Designing a nanobody against a bacterial SpoVG family protein

How does a binder hold a surface that is partly greasy, partly charged and partly bare backbone? This site on a bacterial SpoVG family protein sets a proline-containing loop and neighbouring strand residues beside a helix that mixes hydrophobic side chains with lysine and glutamate. A binder must cover nonpolar surface without stranding polar groups that would otherwise bond to water. All structures and binding outcomes here come from computer prediction, not from experiment.

Target sequence: MSELVVSEIQIIPVKPKDGLVAFASCIINNQLYLGSIAIYTSPSSPLGYRLAYPSRTLNNGTRISIAHPINKEAGFAIQKQIVEQYLKLMEESKW

Starting nanobody: QVQLVESGGGLVQAGGSLRLSCGASGTSIKFPIMGWYRQASGKQRELVASILILGETFYADSVKGRFTISRDNAKNTVYLQMNSLKPEDTAVYYCKASDFSGSSPNEYWGQGTQVTVSS

The predicted pose of the binder on its target:
């Protein structure tokens, strides 16, 4: 069984605020761009980080997702590769 | 094969201090998060403190200001400095680490070290 393919990862670190440390984007299965992913520190997450996928808030306050993984395997594949790239970037430079 | 080994537990008087260590063997991969949990007799295991590979720390409210977690990434080792110990801190303390291998996060646990705080 092949895993979801994540490539062309871009990481934009930000000044940490309320757990937010970076934004990310990537290409899914060489076919779909997925952008505006926020990276938060999260001690309750098994890896210490969580991703927040892009969404918008409607006028009535309802939040709708723009893009998100639909199963645990896809979610972990994206999280693992983005978090690994973020940690590699941060070890190669100091903020 | 990853193994976590705790050390540094023992018997100590209330108000005293202990320093726990947990070393990881069987891997050179650094863990994104490491932490300490404890389990008192008859209770569920609870988080005490955790630390991310980049150094950010998190503490249970019951230990804030008294315990300090730190890590040495080169040695794959995590430490817990426990000051101002109380009888309520008596428990078996377990080291935990997680890594990215496989199709889901892998979690590893040590065998535990007993900490006993007498009045």
């Amino acid at each position: 069984m092949s895993e979801l393919v994540v490539s062309e990862i871009q990481i934009i670190p930000v000044k940490p605020k309320d757990g937010l440390v970076a934004f990310a984007s990537c290409i899914i299965n060489n076919q779909l761009y997925l952008g505006s992913i926020a990276i938060y520190t999260s001690p309750s997450s098994p890896l210490g980080y969580r991703l927040a996928y892009p969404s918008r808030t409607l006028n009535n306050g309802t939040r709708i997702s723009i893009a998100h993984p639909i199963n645990k395997e896809a979610g972990f594949a994206i999280q693992k590769q983005i978090v690994e790239q973020y940690l590699k970037l941060m070890e190669e430079s100091k903020w | 094969q990853v193994q976590l080994v705790e050390s540094g537990g023992g018997l100590v008087q209330a108000g005293g201090s202990l320093r726990l260590s947990c070393g990881a063997s069987g891997t050179s991969i650094k863990f994104p998060i490491m932490g300490w949990y404890r389990q008192a007799s008859g209770k569920q295991r609870e988080l005490v403190a955790s630390i991310l590979i980049l150094g950010e720390t998190f503490y249970a409210d019951s230990v804030k200001g008294r315990f300090t977690i730190s890590r040495d990434n080169a040695k794959n080792t995590v430490y817990l400095q426990m000051n101002s110990l109380k009888p309520e801190d008596t428990a078996v303390y377990y080291c935990k680490a997680s890594d990215f291998s496989g199709s889901s996060p892998n979690e590893y646990w040590g065998q535990g070290t007993q900490v006993t705080v007498s009045s």

Residues are numbered sequentially along each chain, not by an antibody scheme. At the start, the binder's CDR1 touches the target's Pro43 to Gly48 loop, CDR2 reaches across the loop, strand residues and helix, and CDR3 meets both loop and helix. Every change is made in the binder and compared with the baseline, the best design so far.

1. How does P32I/F100L look for binding? Prediction: very poor; binding deteriorates sharply. In the baseline, CDR1's Pro32 rests on target Leu47, while CDR3's Phe100 lies against target Leu47, Lys80, Val83 and Glu84. The variant has no reliable placement, and this pair alone cannot show which change is responsible.

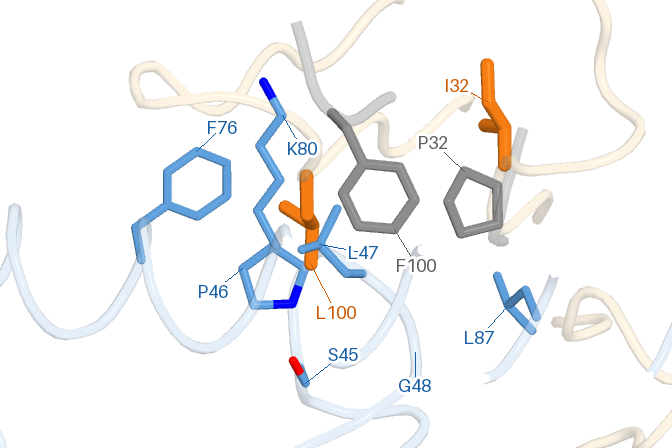
P32I/F100L laid onto the earlier pose near target Leu47, Phe76 and Lys80, with old side chains gray, new ones orange and target residues blue. In every panel, a dashed line is a polar contact in that particular model; the description keeps to bonds found in a majority of the models.

2. Say we engineer I33L/F100L into the binder: gain, loss or no real change? Prediction: a loss. In CDR1, Leu33 keeps Ile33's contacts with target Leu47 and Gly48 but lets go of Pro43. Leu100 retains packing on target Leu47 and a backbone hydrogen bond to Lys80, shedding the helix packing. A new backbone bond from binder Gly102 to target Lys80 apparently does not compensate.

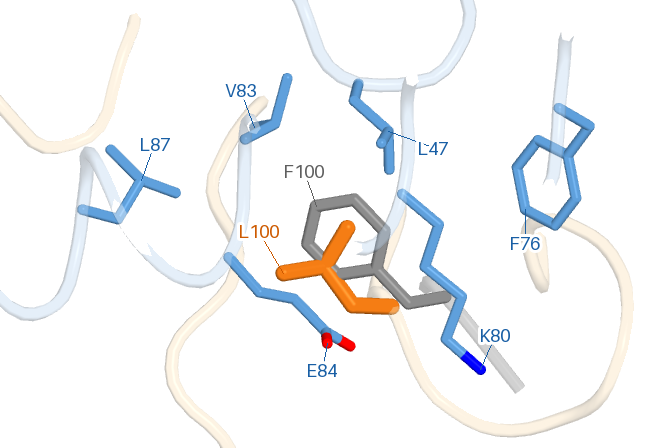
F100L beside target Leu47, Lys80, Val83 and Glu84.

3. Would F100L alone tighten or loosen the grip on the target? Prediction: neither, likely. Leucine loses target Val83 but keeps Leu47, Lys80, Glu84 and the backbone bond, so a smaller hydrophobe seems adequate here. That points to P32I and I33L in the earlier losses, either alone or in combination with Leu100. The baseline stays.

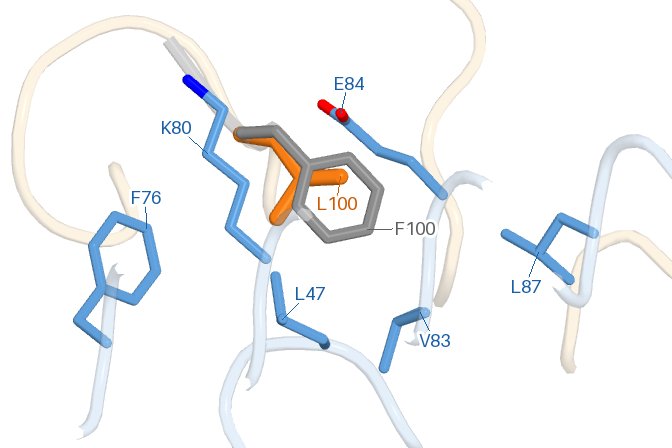
F100L among target Leu47, Phe76, Lys80 and Glu84.

4. How does P105W look for binding? Prediction: poor, with a large deterioration. CDR3's Pro105 nestles against target Pro46, Leu47 and Phe76, where loop meets helix. With tryptophan, no dependable complex emerges. Its double ring may be too large, or CDR3 may need proline's backbone restraint.

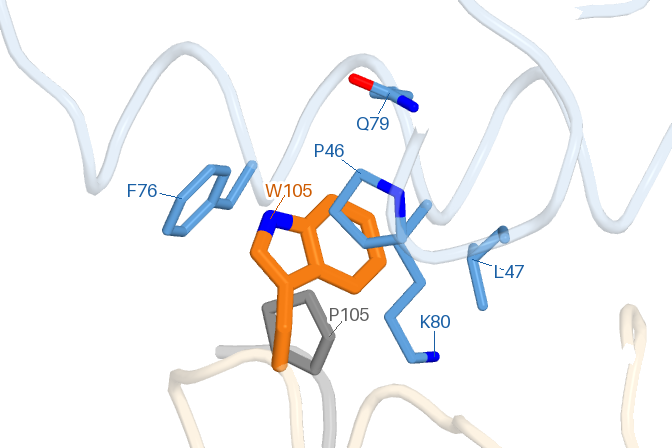
P105W near target Pro46, Leu47 and Phe76.

5. Suppose the binder carries I33N/F100L: gain, loss or no real change? Prediction: no real change. Asn33 trades packing on target Pro43 and Leu47 for hydrogen bonds to the backbone of Pro43 and Ser45, and still touches Gly48. Leu100 holds target Leu47 and Lys80, and binder Phe58 picks up target Thr41. Unlike leucine at 33, asparagine stays engaged with Pro43, which may explain why it is tolerated. The baseline stays.

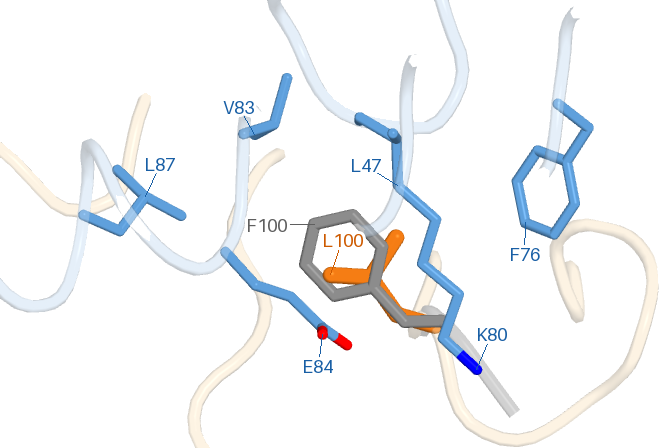
F100L with target Leu47, Phe76, Lys80 and Val83.

6. Would F58Y/F100Y tighten or loosen the grip? Prediction: tighten it greatly. Each ring gains a hydroxyl. CDR2's Tyr58 keeps target Pro43 and adds Ser44. Tyr100 hydrogen-bonds to the backbone of target Leu47 and packs on Phe76 in place of Glu84, keeping its other contacts. Tyrosine plausibly suits a greasy patch edged by backbone.

Nearby, the binder's own framework Leu47 meets target Ser44, binder Ser50 bonds to the backbone of target Pro43, and binder Leu52 packs on that proline, though binder Pro105 leaves target Pro46. The two changes share the credit and carry forward as the new baseline.

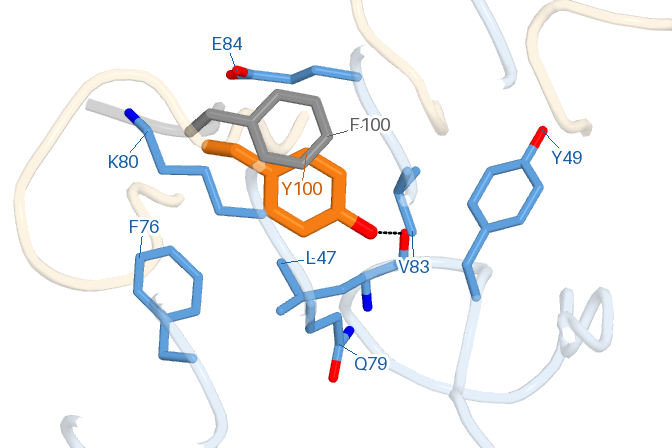
F100Y amid target Leu47, Phe76, Lys80 and Val83.

7. How does P32I look on its own? Prediction: very poor; binding falls steeply. Binder Pro32 now leans on target Leu87, and with isoleucine the nanobody finds no convincing position. Both side chains are nonpolar, so proline's compact shape or its restraint of CDR1 probably matters.

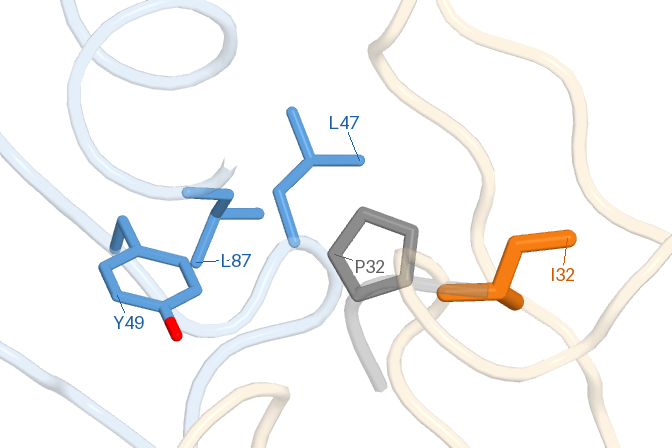
P32I laid onto the earlier pose near target Leu47, Tyr49 and Leu87.

8. Say we introduce L52N/S101H: gain, loss or no real change? Prediction: a large loss. CDR2's Leu52 covers target Thr41, Pro43, Gly48 and Tyr49, whereas CDR3's Ser101 only grazes Lys80. The variant's placement is uncertain. Putting a polar amide into a well-packed spot is the likelier cause, but histidine is not cleared.

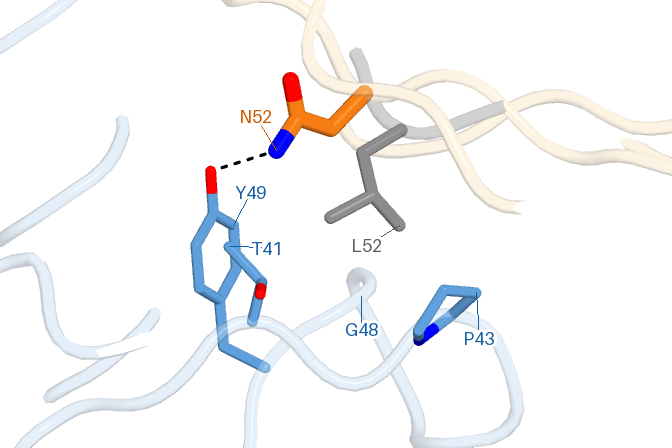
L52N near target Thr41, Pro43, Gly48 and Tyr49.

9. Would I53W tighten or loosen the grip? Prediction: tighten it. In CDR2, Ile53 touches target Leu87, while Trp53 lies against Glu91, further along the helix. The broad indole probably covers the nonpolar stem of the glutamate, which can leave its charged tip in water. I53W joins the baseline.

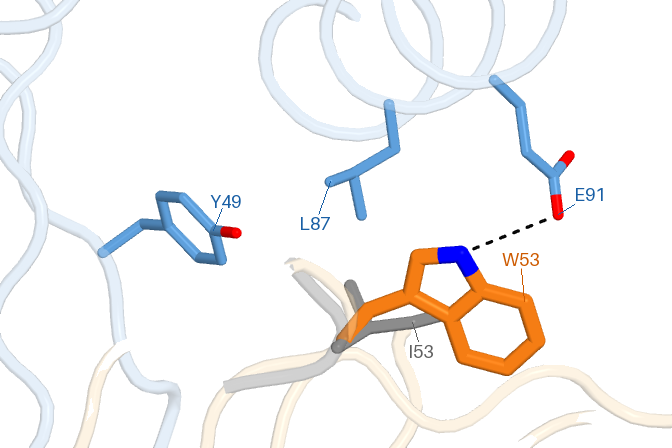
I53W beside target Tyr49, Leu87 and Glu91.

10. How does L52F/Y100N look for binding? Prediction: poor; binding deteriorates severely. No trustworthy arrangement results. Phenylalanine may crowd Leu52's place by target Gly48 and Tyr49, and asparagine has little surface to replace Tyr100's ring against target Phe76 and Val83. Either could account for the result.

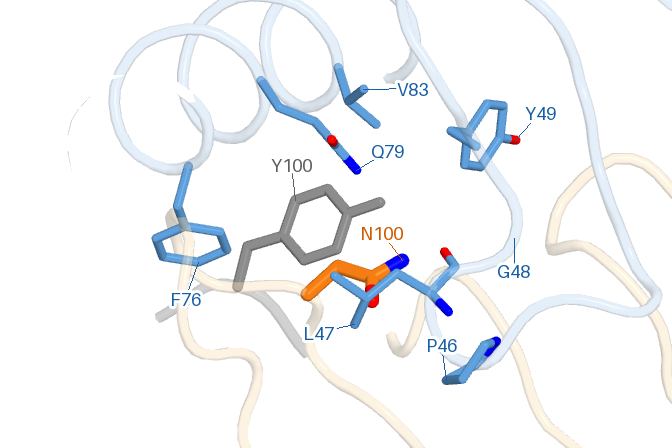
Y100N laid onto the earlier pose near target Leu47, Phe76 and Val83.

11. Suppose we build in I33L/Y100L: gain, loss or no real change? Prediction: a heavy loss. Leu33 again misses target Pro43. Leu100 still touches target Phe76, Lys80 and Val83, but gives up Leu47, Glu84 and the tyrosine's hydrogen bonds. Binder Ser101 also loses a backbone bond to target Lys80. Leucine could stand in for phenylalanine at 100, but tyrosine appears to offer more, although I33L clouds the comparison.

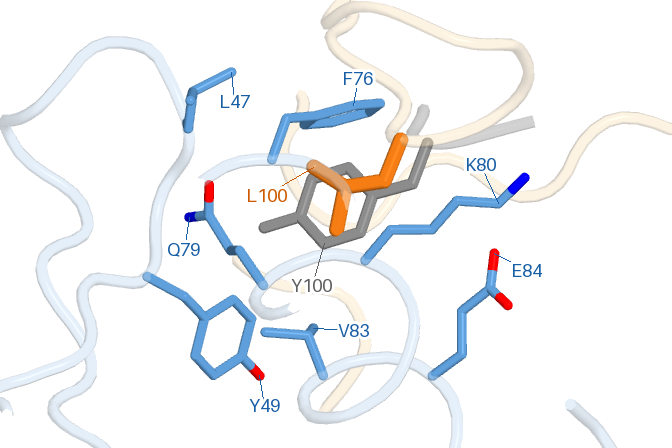
Y100L among target Leu47, Phe76, Lys80 and Val83.

12. Would L54Y/S103Y tighten or loosen the grip? Prediction: loosen it considerably. CDR2's Leu54 sits against a hydrophobic patch of target Tyr86, Leu87 and Met90, while CDR3's Ser103 only brushes Phe76. The variant does not settle into a clear position. Either new ring might be too bulky, so tyrosine is no general remedy.

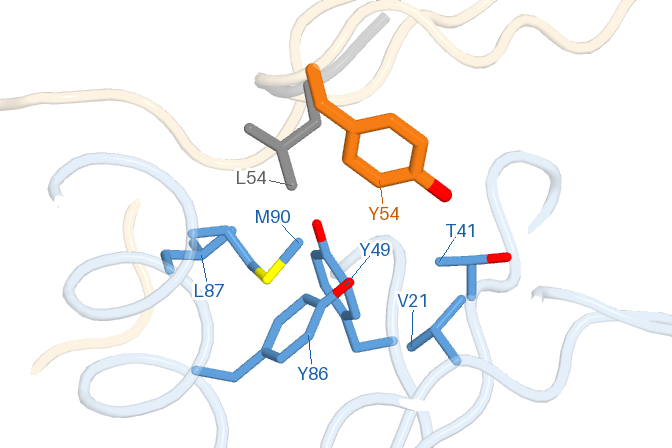
L54Y laid onto the earlier pose near target Tyr86, Leu87 and Met90.

13. How does S50L/Y100F look for binding? Prediction: very poor, with a marked decline. Each change removes a hydroxyl. In CDR2, Leu50 touches target Pro43 but cannot replace serine's hydrogen bond to its backbone. Phe100 keeps all the tyrosine's packing yet loses the bond to target Leu47. Binder Ile33 and Leu52 also slip off target Pro43, and binder Leu47 off target Ser44. Bonds to the loop backbone seem important, though their separate worth is unresolved.

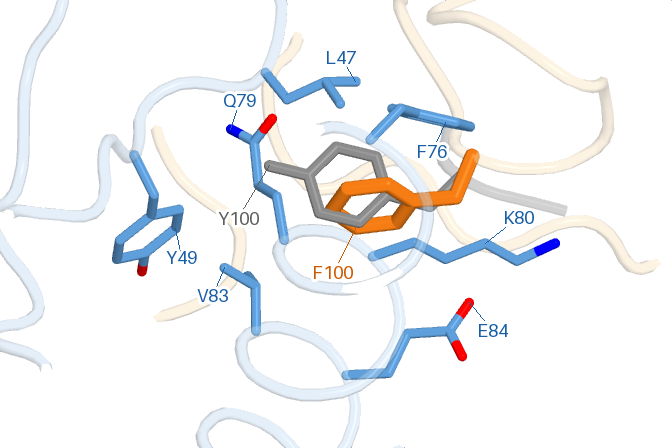
Y100F with target Leu47, Phe76, Lys80 and Val83.

14. Say we put P32I into the baseline that now holds Trp53: gain, loss or no real change? Prediction: a large loss. Binder Pro32 here contacts target Tyr49 as well as Leu87, and isoleucine again leaves the complex poorly defined. The preference for proline persists as its surroundings shift.

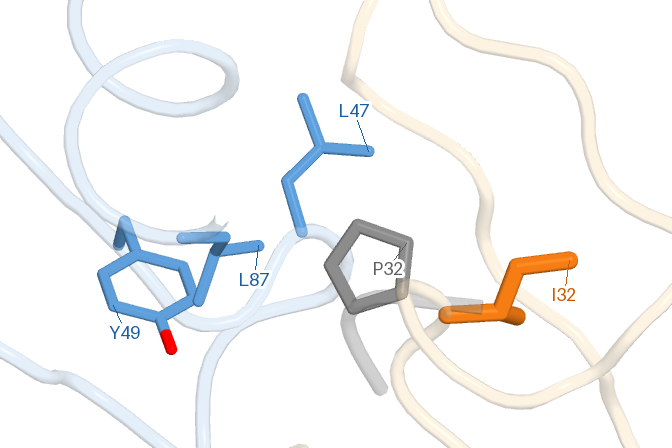
P32I laid onto the earlier pose beside target Leu47, Tyr49 and Leu87.

15. Would I29S tighten or loosen the grip? Prediction: loosen it. Neither isoleucine nor serine at this CDR1 position makes lasting contact with the target, so the contacts do not explain the result. Ile29 may help support the shape of its own loop.

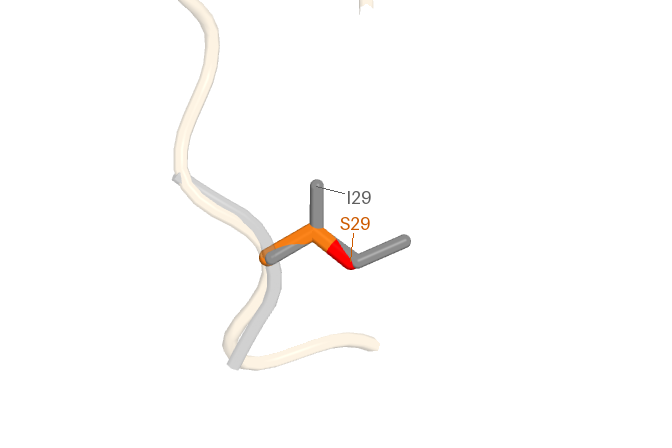
I29S, with no target residue close enough to be drawn.

16. How does S104K look for binding? Prediction: unremarkable, with binding essentially unchanged. Serine and lysine at this CDR3 position both merely skim target Phe76. The added length and charge probably point into solvent. The baseline keeps Ser104.

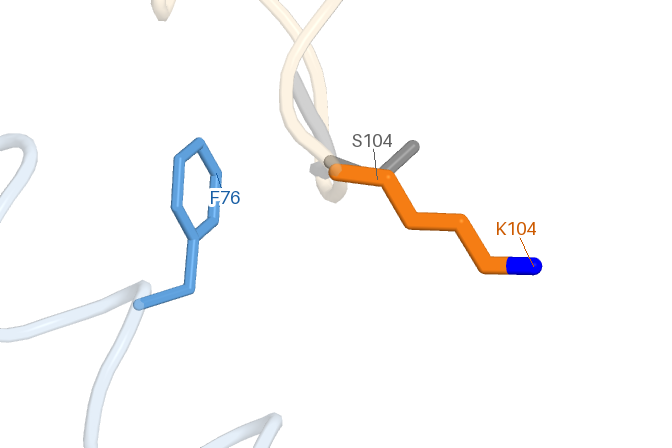
S104K near target Phe76.

17. Suppose we make W53T: gain, loss or no real change? Prediction: a loss. Trp53's packing on target Glu91 disappears, and threonine, presumably too short, finds no steady partner. Backbone bonds from binder Ser101 and Gly102 to target Lys80 also vanish, suggesting that CDR2 contacts help seat CDR3.

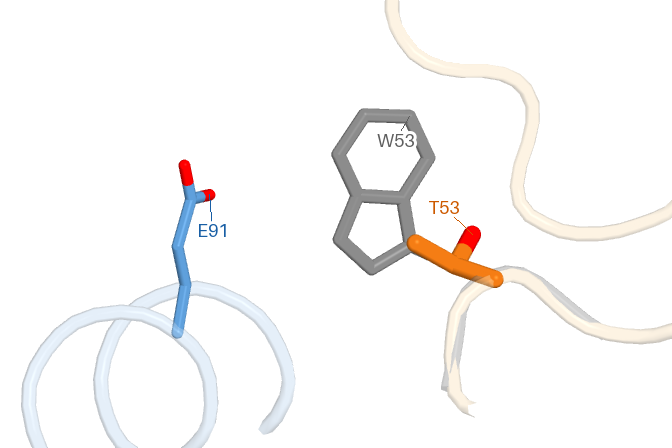
W53T near target Glu91.

18. Would Y100D/P105M tighten or loosen the grip? Prediction: loosen it drastically. Binder Tyr100 and Pro105 both lie against target Leu47 and Phe76, and replacing them leaves no credible binding arrangement. Aspartate would bring charge into a nonpolar patch near target Glu84, while methionine removes proline's rigidity. Their effects cannot be separated.

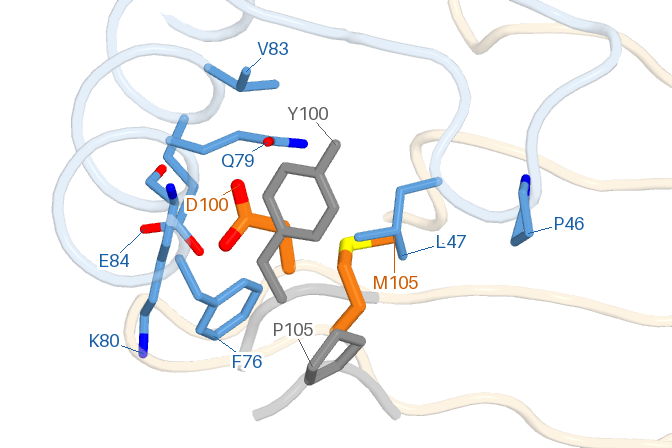
Y100D/P105M laid onto the earlier pose near target Leu47, Phe76, Lys80 and Glu84.

The best design overall is the one from trial 9, carrying I53W/F58Y/F100Y. Its predicted binding is far better than the starting nanobody's, though confidence in the modelled interface is moderate.

Final sequence: QVQLVESGGGLVQAGGSLRLSCGASGTSIKFPIMGWYRQASGKQRELVASILWLGETYYADSVKGRFTISRDNAKNTVYLQMNSLKPEDTAVYYCKASDYSGSSPNEYWGQGTQVTVSS

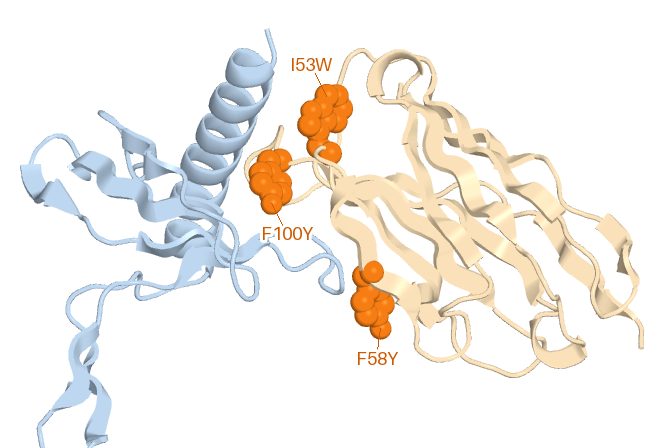
The whole final complex, with the target pale blue, the binder pale orange and the side chains that differ from the start as orange spheres.

What does this target want? At its loop, the predictions favor close packing combined with hydrogen bonds to backbone. Binder Tyr100 does both, bonding to target Leu47 while lying against Phe76, Lys80 and Val83. It is favored together with Tyr58, which covers target Pro43 and Ser44. The hydroxyls of binder Ser50 and Ser98 bond to the backbone of target Pro43 and Pro46. Binder position 33 seems to need a side chain that engages Pro43, as isoleucine and asparagine do.

Across the strand and helix, the predictions favor fitted hydrophobes: binder Leu52 by target Thr41 and Tyr49, Leu54 by Tyr86, Leu87 and Met90, and a large tryptophan at 53 against Glu91. That glutamate also forms a salt bridge with binder Lys30, while the CDR3 backbone bonds to target Lys80. Binder Pro32, Pro105 and Ile29 are best kept, whereas position 104 tolerates lysine.

The predictions disfavor isoleucine at binder position 32, tryptophan at 105, serine at 29 and threonine at 53. On the weaker evidence of paired changes, they also argue against leucine at 33 or 50, a short polar or acidic residue at 100, and asparagine or bulky rings in place of the CDR2 leucines.